How can a small helical protein grip a surface where acidic side chains lie among greasy ones? This site on a bacterial MmcQ-like protein poses that problem across helix, strand and loop, since covering hydrophobic groups can also strip water from neighbouring charges.

Target: MTLDNFQAFCLSLPDVTEEFPFGPDTLVYKVKGKMFALAGIDTFESINLKCDPEEALELRERYQAVVPGYHMNKKHWNTVHLDHSIGDTMLRDWIKRSYDLVRASLPKKDR

Starting 75-residue minibinder: MTKRELRRGLREAVRELDREMRRGGVSRRTRRALRRFMRRLVRRAVRSDLPPEDVYHRRRELFELLARYYIRQAQ

Predicted structure:
């Protein structure tokens, strides 16, 4: 997955904003103000995604490219290394799952 | 749009946004670092497999967000 593909897919989802809340290297996608995807864009070697805690553990066991999230709550966040071992279809599915989790966690008025 | 036109258009956008950041009070040191960063992102854009027109618009939007961020920090 390239930076341009990642950006295009995230921005295709409803109510998504693109931000740099932590400085120019860390691109953050939010739904209604809550983060669901992050990436370092200078090298673009990994993405951080929110995940159900049990599923997060299963993904880390199944995929060497999936590790506990860098600088994030490790219970709910994975870092996915973009080493070509995870296909783009699967990555898009995981991004969508992260988006859905975050959207479901919003106050009713923002869902 | 060709990839050559994409690269040229994005490099001109970097120059335009640099001038805006200068007018907005962003320091020369910060603008230099950001120009280098944006130029790396231009090189990656020309390697994209997406339509060049779409890549241009999305990458320009990204550069505009970066410029606005730094202008706001300087105020």
């Amino acid at each position: 997955m390239t930076l341009d593909n990642f950006q295009a897919f995230c921005l295709s989802l409803p109510d998504v904003t693109e931000e740099f809340p932590f400085g120019p290297d860390t691109l953050v996608y939010k739904v209604k103000g809550k983060m669901f995807a992050l990436a370092g864009i200078d090298t673009f070697e990994s993405i951080n995604l929110k995940c159900d805690p049990e599923e997060a553990l299963e993904l880390r066991e199944r995929y060497q490219a999936v590790v506990p999230g860098y600088h994030m709550n490790k219970k709910h966040w994975n870092t996915v290394h973009l080493d070509h071992s995870i296909g783009d279809t699967m990555l898009r599915d995981w991004i969508k799952r992260s988006y859905d989790l975050v959207r479901a966690s919003l106050p009713k008025k923002d869902r | 749009m060709t990839k050559r036109e994409l690269r040229r258009g994005l490099r001109e956008a970097v120059r335009e946004l640099d001038r805006e950041m200068r007018r907005g009070g962003v320091s020369r040191r910060t603008r230099r670092a950001l120009r280098r960063f944006m130029r790396r992102l231009v090189r990656r854009a020309v390697r994209s497999d997406l339509p060049p027109e779409d890549v241009y618009h999305r990458r320009r939007e990204l550069f505009e967000l970066l410029a606005r961020y730094y202008i706001r920090q300087a105020q």

All structures and binding effects here are computed rather than measured, and may be mistaken. Each candidate makes substitutions in the incumbent, the best binder so far, and is compared with it.

## Candidate 1

Should Leu62 to Tyr be avoided?

Prediction: Yes, binding drops. In binder helix 3, Leu62 rests against target Glu18, Phe20 and Leu27. Tyrosine yields no reliable docked arrangement, perhaps because its ring is too bulky here.

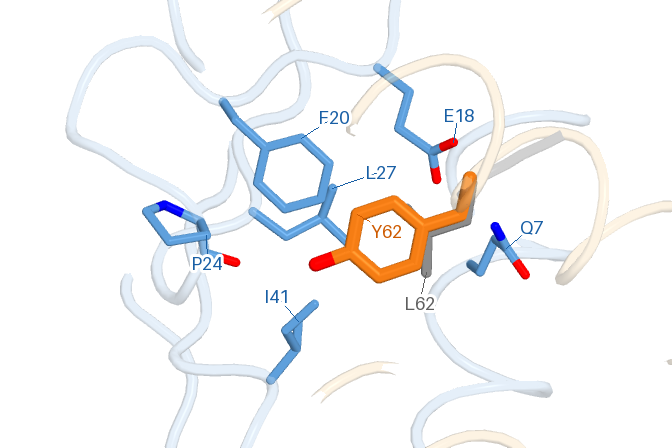
Leu62 to Tyr is overlaid on the earlier pose near target Glu18, Phe20 and Leu27, with the old side chain gray, the new orange and target residues blue. Only one of the repeated predictions is pictured each time, with dashes for its possible hydrogen bonds; some don't hold up in repeat predictions, and the text doesn't count them.

## Candidate 2

Are Arg44 to Tyr, Arg59 to Lys and Tyr70 to Leu together bad news for binding?

Prediction: Yes, binding suffers. Originally, helix 2's Arg44 hydrogen-bonds to the target backbone at Ile41 and Asp42, while helix 3's Arg59 pairs with target Asp4 and Tyr70 meets target Pro24. The candidate's placement is uncertain, and no substitution can be blamed individually.

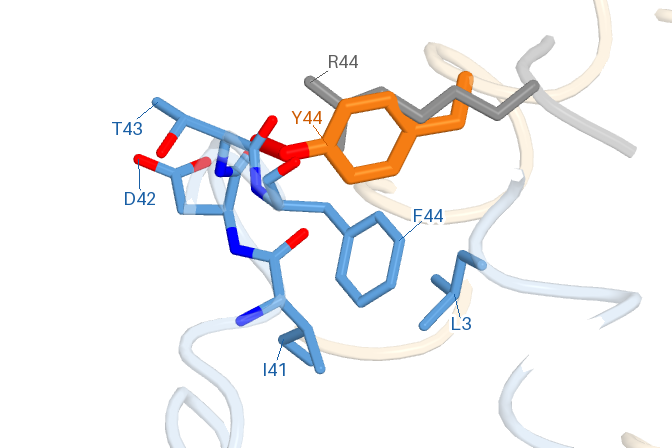
Arg44 to Tyr appears near target Ile41, Asp42 and Thr43.

## Candidate 3

Is Arg59 to Phe tolerated without loss of affinity?

Prediction: No, affinity is lost. Phenylalanine cannot reproduce the salt bridge to target Asp4, which may explain why the model finds no dependable binding position.

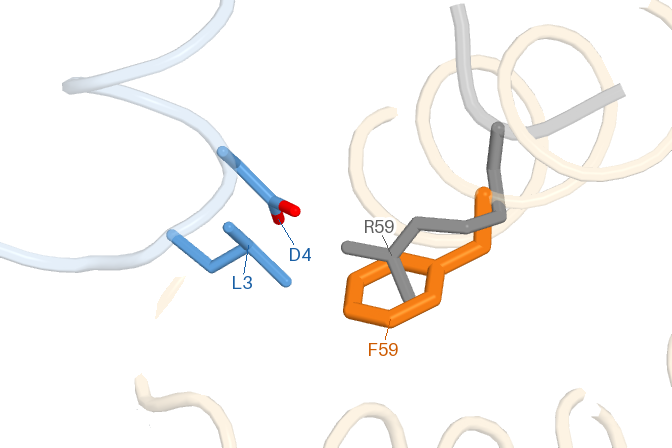
Arg59 to Phe appears near target Leu3 and Asp4.

## Candidate 4

Should Phe37 to Lys be considered a gain-of-binding variant?

Prediction: Yes, it gains greatly and becomes the incumbent. From helix 2, phenylalanine lies against target Pro24, Ile41 and Asp42. Lysine instead forms salt bridges with target Asp25 and Asp42, suggesting that these acidic loops prefer a positive partner to an aromatic cover.

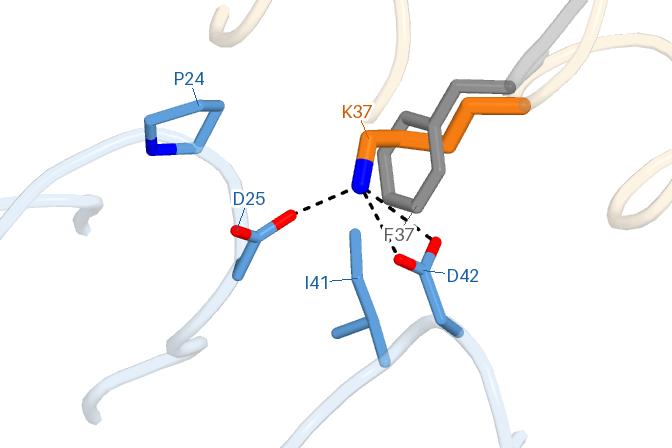
Phe37 to Lys appears among target Pro24, Asp25, Ile41 and Asp42.

## Candidate 5

Should Glu61 to Gln be avoided?

Prediction: Yes, binding drops sharply. Glu61, in helix 3, has no persistent target contact, and glutamine only grazes target Leu11. These contacts leave the loss unexplained.

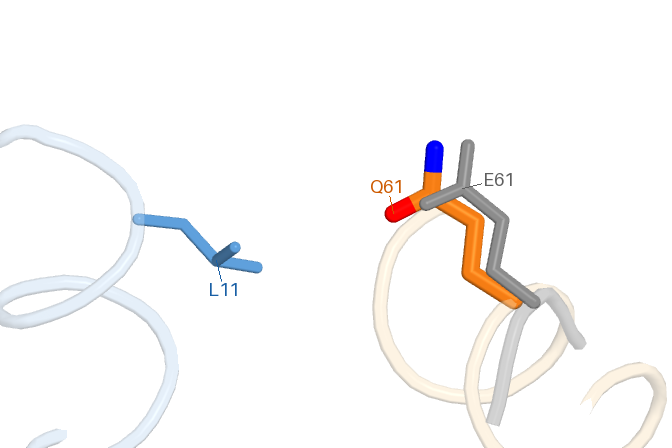
Glu61 to Gln appears near target Leu11.

## Candidate 6

Does combining Leu34 to Val, Glu61 to Arg and Tyr69 to Trp spell trouble?

Prediction: No, binding rises, and all three enter the incumbent. Binder positions 34 (helix 2) and 61 lack steady target contacts before and after. In helix 3, Trp69 covers target Gly23 and Pro24 as tyrosine did. Binder Lys37 adds a hydrogen bond to the target's Pro24 backbone and packing against its Ile41. That may help, but no single substitution earns the credit.

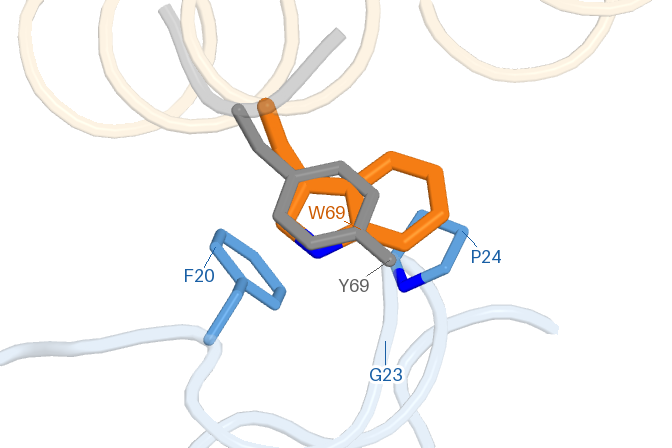
Tyr69 to Trp appears beside target Phe20, Gly23 and Pro24.

## Candidate 7

Is reverting Trp69 to Tyr tolerated?

Prediction: Yes, with affinity about unchanged. Either ring lies on target Gly23 and Pro24, so the preceding gain probably owes more to binder Val34, Arg61 or both. The incumbent keeps tryptophan.

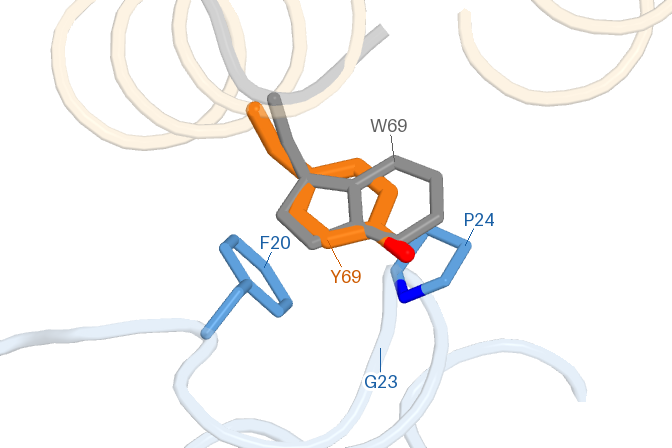
Trp69 to Tyr appears beside target Phe20, Gly23 and Pro24.

## Candidate 8

Does Asp49 to Tyr count as a gain-of-binding variant?

Prediction: No, it loses heavily. Asp49, in the loop between binder helices 2 and 3, just brushes target Asn5. Tyrosine makes no lasting contact, and binder Ser48 leaves target Asp4, hinting at a disturbed loop.

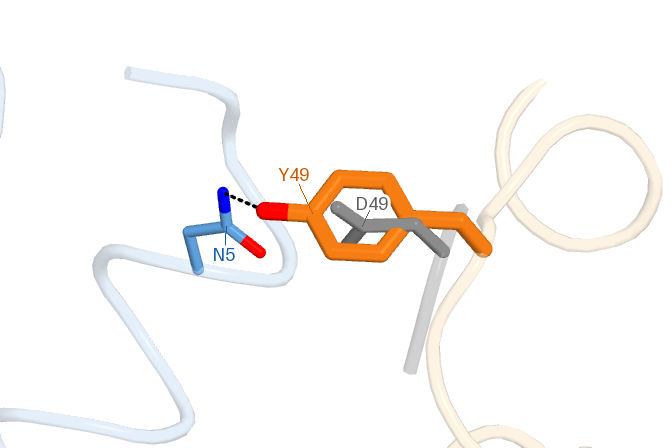
Asp49 to Tyr appears near target Asn5.

## Candidate 9

Should Leu50 to Ile be avoided?

Prediction: Yes, binding falls steeply. Both isomers contact target Asp4 from the same binder loop, so contacts give no explanation. Isoleucine's branch near the backbone might strain the turn.

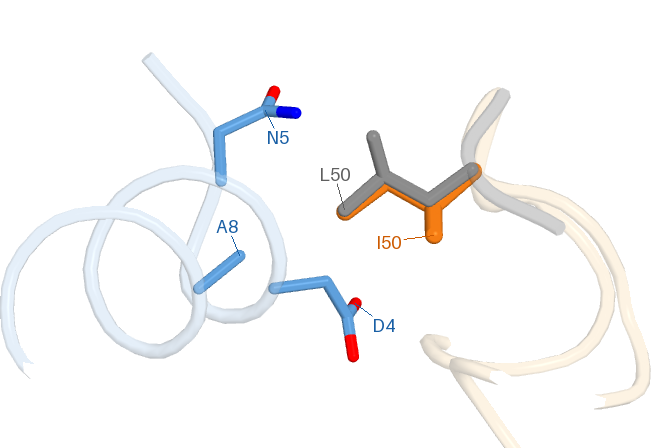
Leu50 to Ile appears near target Asp4, Asn5 and Ala8.

## Candidate 10

Is Leu41 to Lys bad news for binding?

Prediction: Yes, binding suffers badly. Leu41, in binder helix 2, lightly touches the target's Leu3 and Ile41. With lysine, no convincing pose emerges, possibly because a charge is costly among these hydrophobic neighbours.

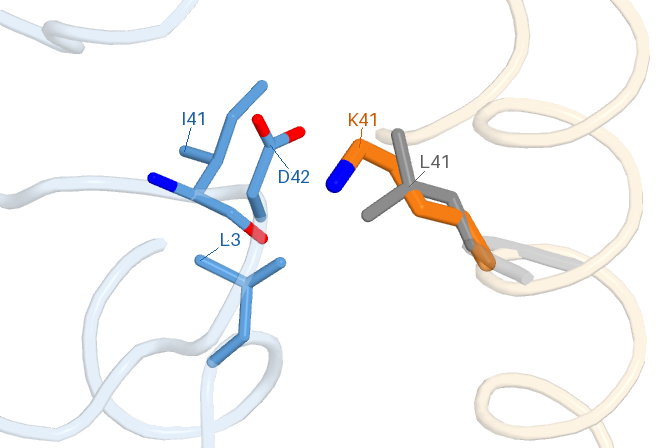
Leu41 to Lys is overlaid on the earlier pose near target Leu3, Ile41 and Asp42.

## Candidate 11

Is Ala45 to Asp tolerated without loss of affinity?

Prediction: No, much affinity is lost. Helix 2's Ala45 skims target Asp4, whereas aspartate holds no contact and the binder shifts. Binder Arg40 gains a salt bridge to target Asp25, but Lys37 and Arg44 lose their hydrogen bonds to the target backbone. Crowding or charge repulsion could be responsible.

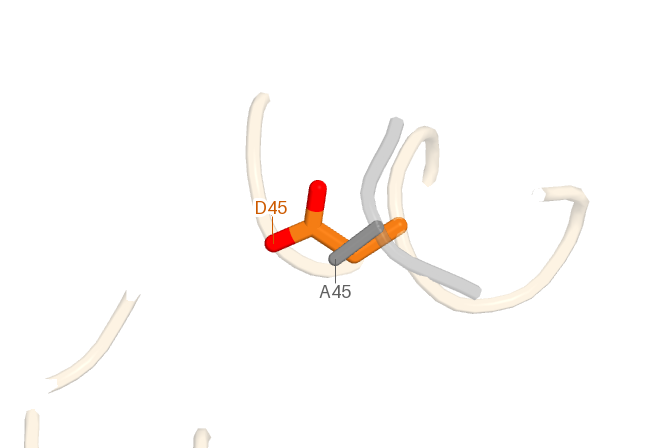
Ala45 to Asp is shown with the old binder overlaid on the new pose.

## Candidate 12

Should Asp49 to Ser be considered a gain-of-binding variant?

Prediction: No, it loses a great deal. The faint contact with target Asn5 disappears, which hardly explains so much. Since small serine and large tyrosine both fare poorly, aspartate may supply a useful charge or stabilize the binder's loop.

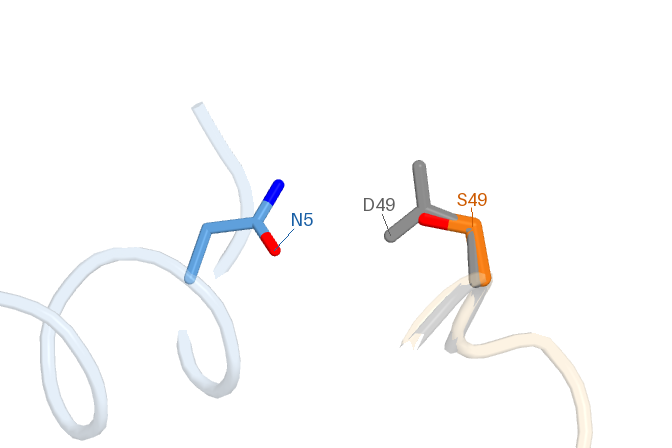
Asp49 to Ser appears near target Asn5.

## Candidate 13

Should Ala45 to Asn be avoided?

Prediction: Yes, binding drops markedly. Asparagine gives up the light touch on target Asp4. Binder Leu50 reaches target Ala8, but Arg44 loses its hydrogen bond to target Ile41, and Arg58 leaves target Leu11. Asparagine is uncharged, so size or weaker helix formation fits both position 45 results better than repulsion alone.

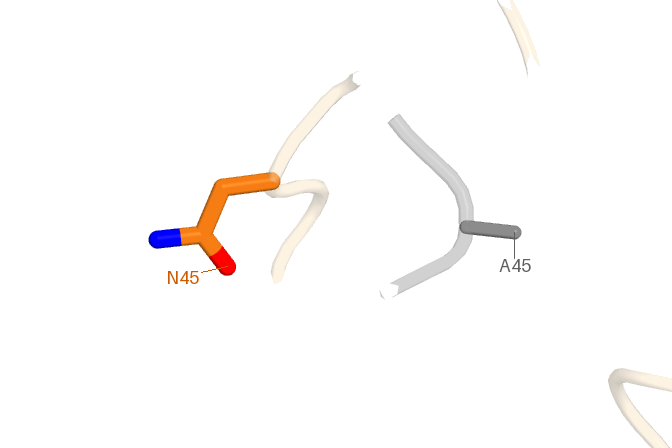
Ala45 to Asn is shown with the old binder overlaid on the new pose.

## Candidate 14

Are Lys37 to Ala, Arg40 to Lys and Leu62 to Val together bad news?

Prediction: Yes, binding suffers severely. Ala37 merely touches target Pro24, giving up lysine's salt bridges and hydrogen bond. In helix 2, Lys40 keeps arginine's bridge to target Asp42 and adds Asp25, while Val62 only grazes the target where leucine packed against Phe20 and Leu27. Relocating the charge apparently cannot offset the losses, though individual effects are unresolved.

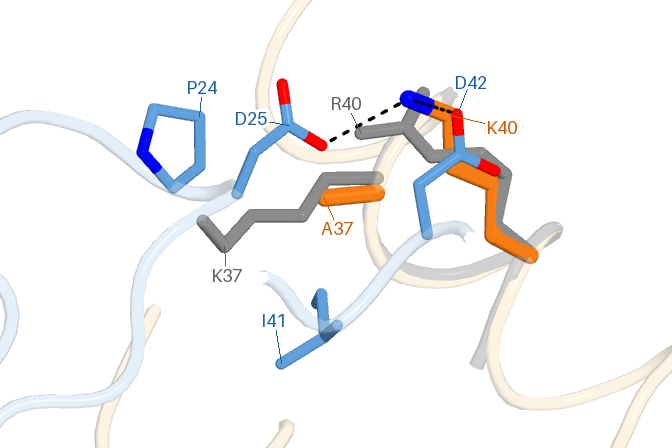
Lys37 to Ala and Arg40 to Lys appear near target Asp25 and Asp42, with the old binder overlaid on the new pose.

## Candidate 15

Is Arg68 to Gln tolerated without loss of affinity?

Prediction: Yes, affinity even improves, making this the incumbent. Neither residue at this helix 3 position steadily contacts the target. Less repulsion within the arginine-rich binder is one possible reason.

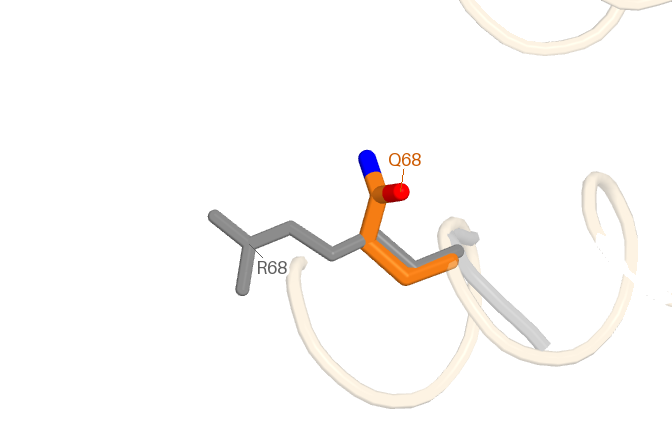
Arg68 to Gln is shown with no target residue close enough to draw.

## Candidate 16

Does Leu41 to Met qualify as a gain-of-binding variant?

Prediction: No, it loses binding. Methionine packs more fully against target Ile41 but drops the light contact with target Leu3, while binder Leu50 and Leu62 gain contacts. More contact need not mean a better fit, and leucine's branched shape may suit this spot better than flexible methionine or lysine.

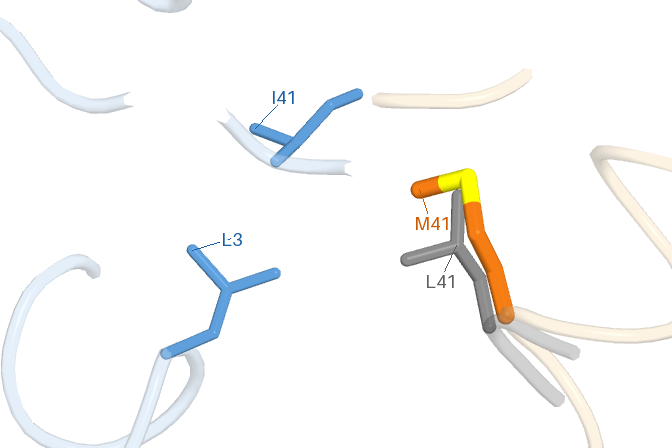
Leu41 to Met appears near target Leu3 and Ile41.

## Candidate 17

Should Arg11 to Leu be avoided?

Prediction: Not necessarily; it is roughly neutral. Neither side chain engages the target from binder helix 1, which probably explains the indifference. The incumbent keeps arginine.

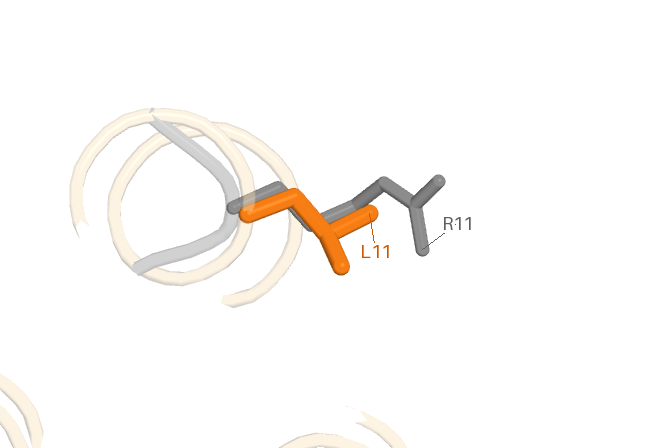
Arg11 to Leu is shown with no target residue close enough to draw.

## Candidate 18

Does combining Lys37 to Leu, Leu50 to Ile and Leu66 to Arg spell trouble?

Prediction: Yes, binding suffers greatly. Leu37 only packs against target Asp42, while Ile50 still meets target Asp4. In helix 3, Leu66 touches target Phe20, Pro24 and Ile41. Arginine there retains Phe20 and Ile41 and takes over Lys37's bonds to Asp42 and the Pro24 backbone. Ile50 was already costly alone, so this rearrangement cannot be judged separately.

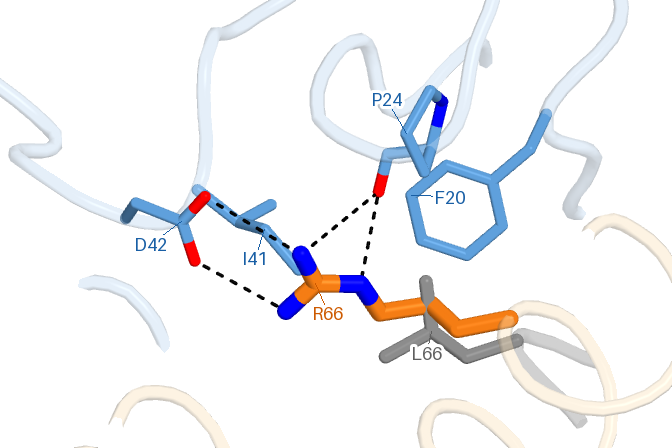
Leu66 to Arg appears among target Phe20, Pro24, Ile41 and Asp42.

## Candidate 19

Is Arg44 to Glu tolerated without loss of affinity?

Prediction: Yes, affinity stays about level. Arginine's hydrogen bonds to the target backbone at Ile41 and Asp42 give way to glutamate's at Leu3 and Asp4. Binder Leu50 and Arg59 lose target Asp4, but Ser48 hydrogen-bonds to it, and Arg40 to the target's Asp42 backbone. The exchanges seem to balance, and the incumbent keeps arginine.

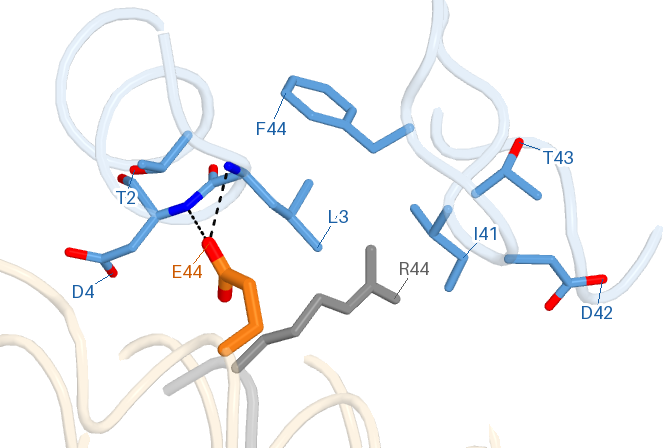
Arg44 to Glu appears near target Leu3, Asp4, Ile41 and Asp42.

## What the target wants

The best design is candidate 15, predicted to bind far better than the start. It carries Leu34 to Val, Phe37 to Lys, Glu61 to Arg, Arg68 to Gln and Tyr69 to Trp.

Final sequence: MTKRELRRGLREAVRELDREMRRGGVSRRTRRAVRRKMRRLVRRAVRSDLPPEDVYHRRRRLFELLAQWYIRQAQ

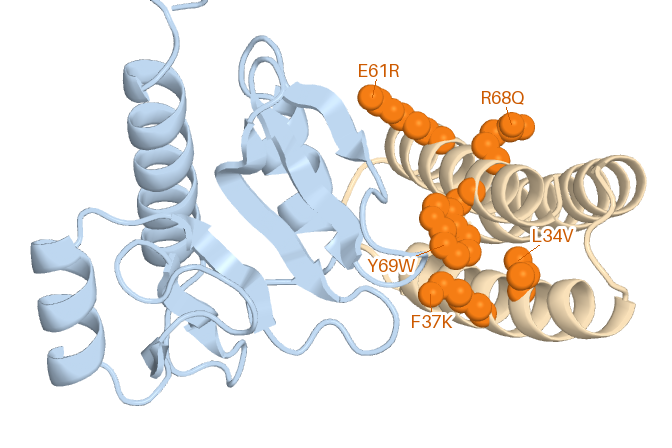
The final complex shows the target in pale blue, the binder in pale orange and side chains that differ from the start as orange spheres.

The predictions favor positive binder residues facing the target's acids, above all Lys37 between Asp25 and Asp42. Arg59 pairs with target Asp4, and the final model also joins Arg61 to target Glu18. Binder Arg58 meets target Gln7, Ala8 and Leu11. Position 44 bonds to the target backbone, with either arginine or glutamate serving.

They also favor a hydrophobic face on helix 3. Binder Leu62, Leu65 and Leu66 surround target Phe20, Tyr70 meets target Pro24, and tyrosine or tryptophan at 69 covers target Gly23 and Pro24. Away from the interface, glutamine is preferred to arginine at 68.

Finally, the predictions favor keeping binder Leu41, Ala45, Asp49 and Leu50, even where their contacts look modest. They argue against aromatic rings at 37, 59 or 62, glutamine at 61, lysine or methionine at 41, larger polar residues at 45, and even conservative changes in the loop at 49 and 50.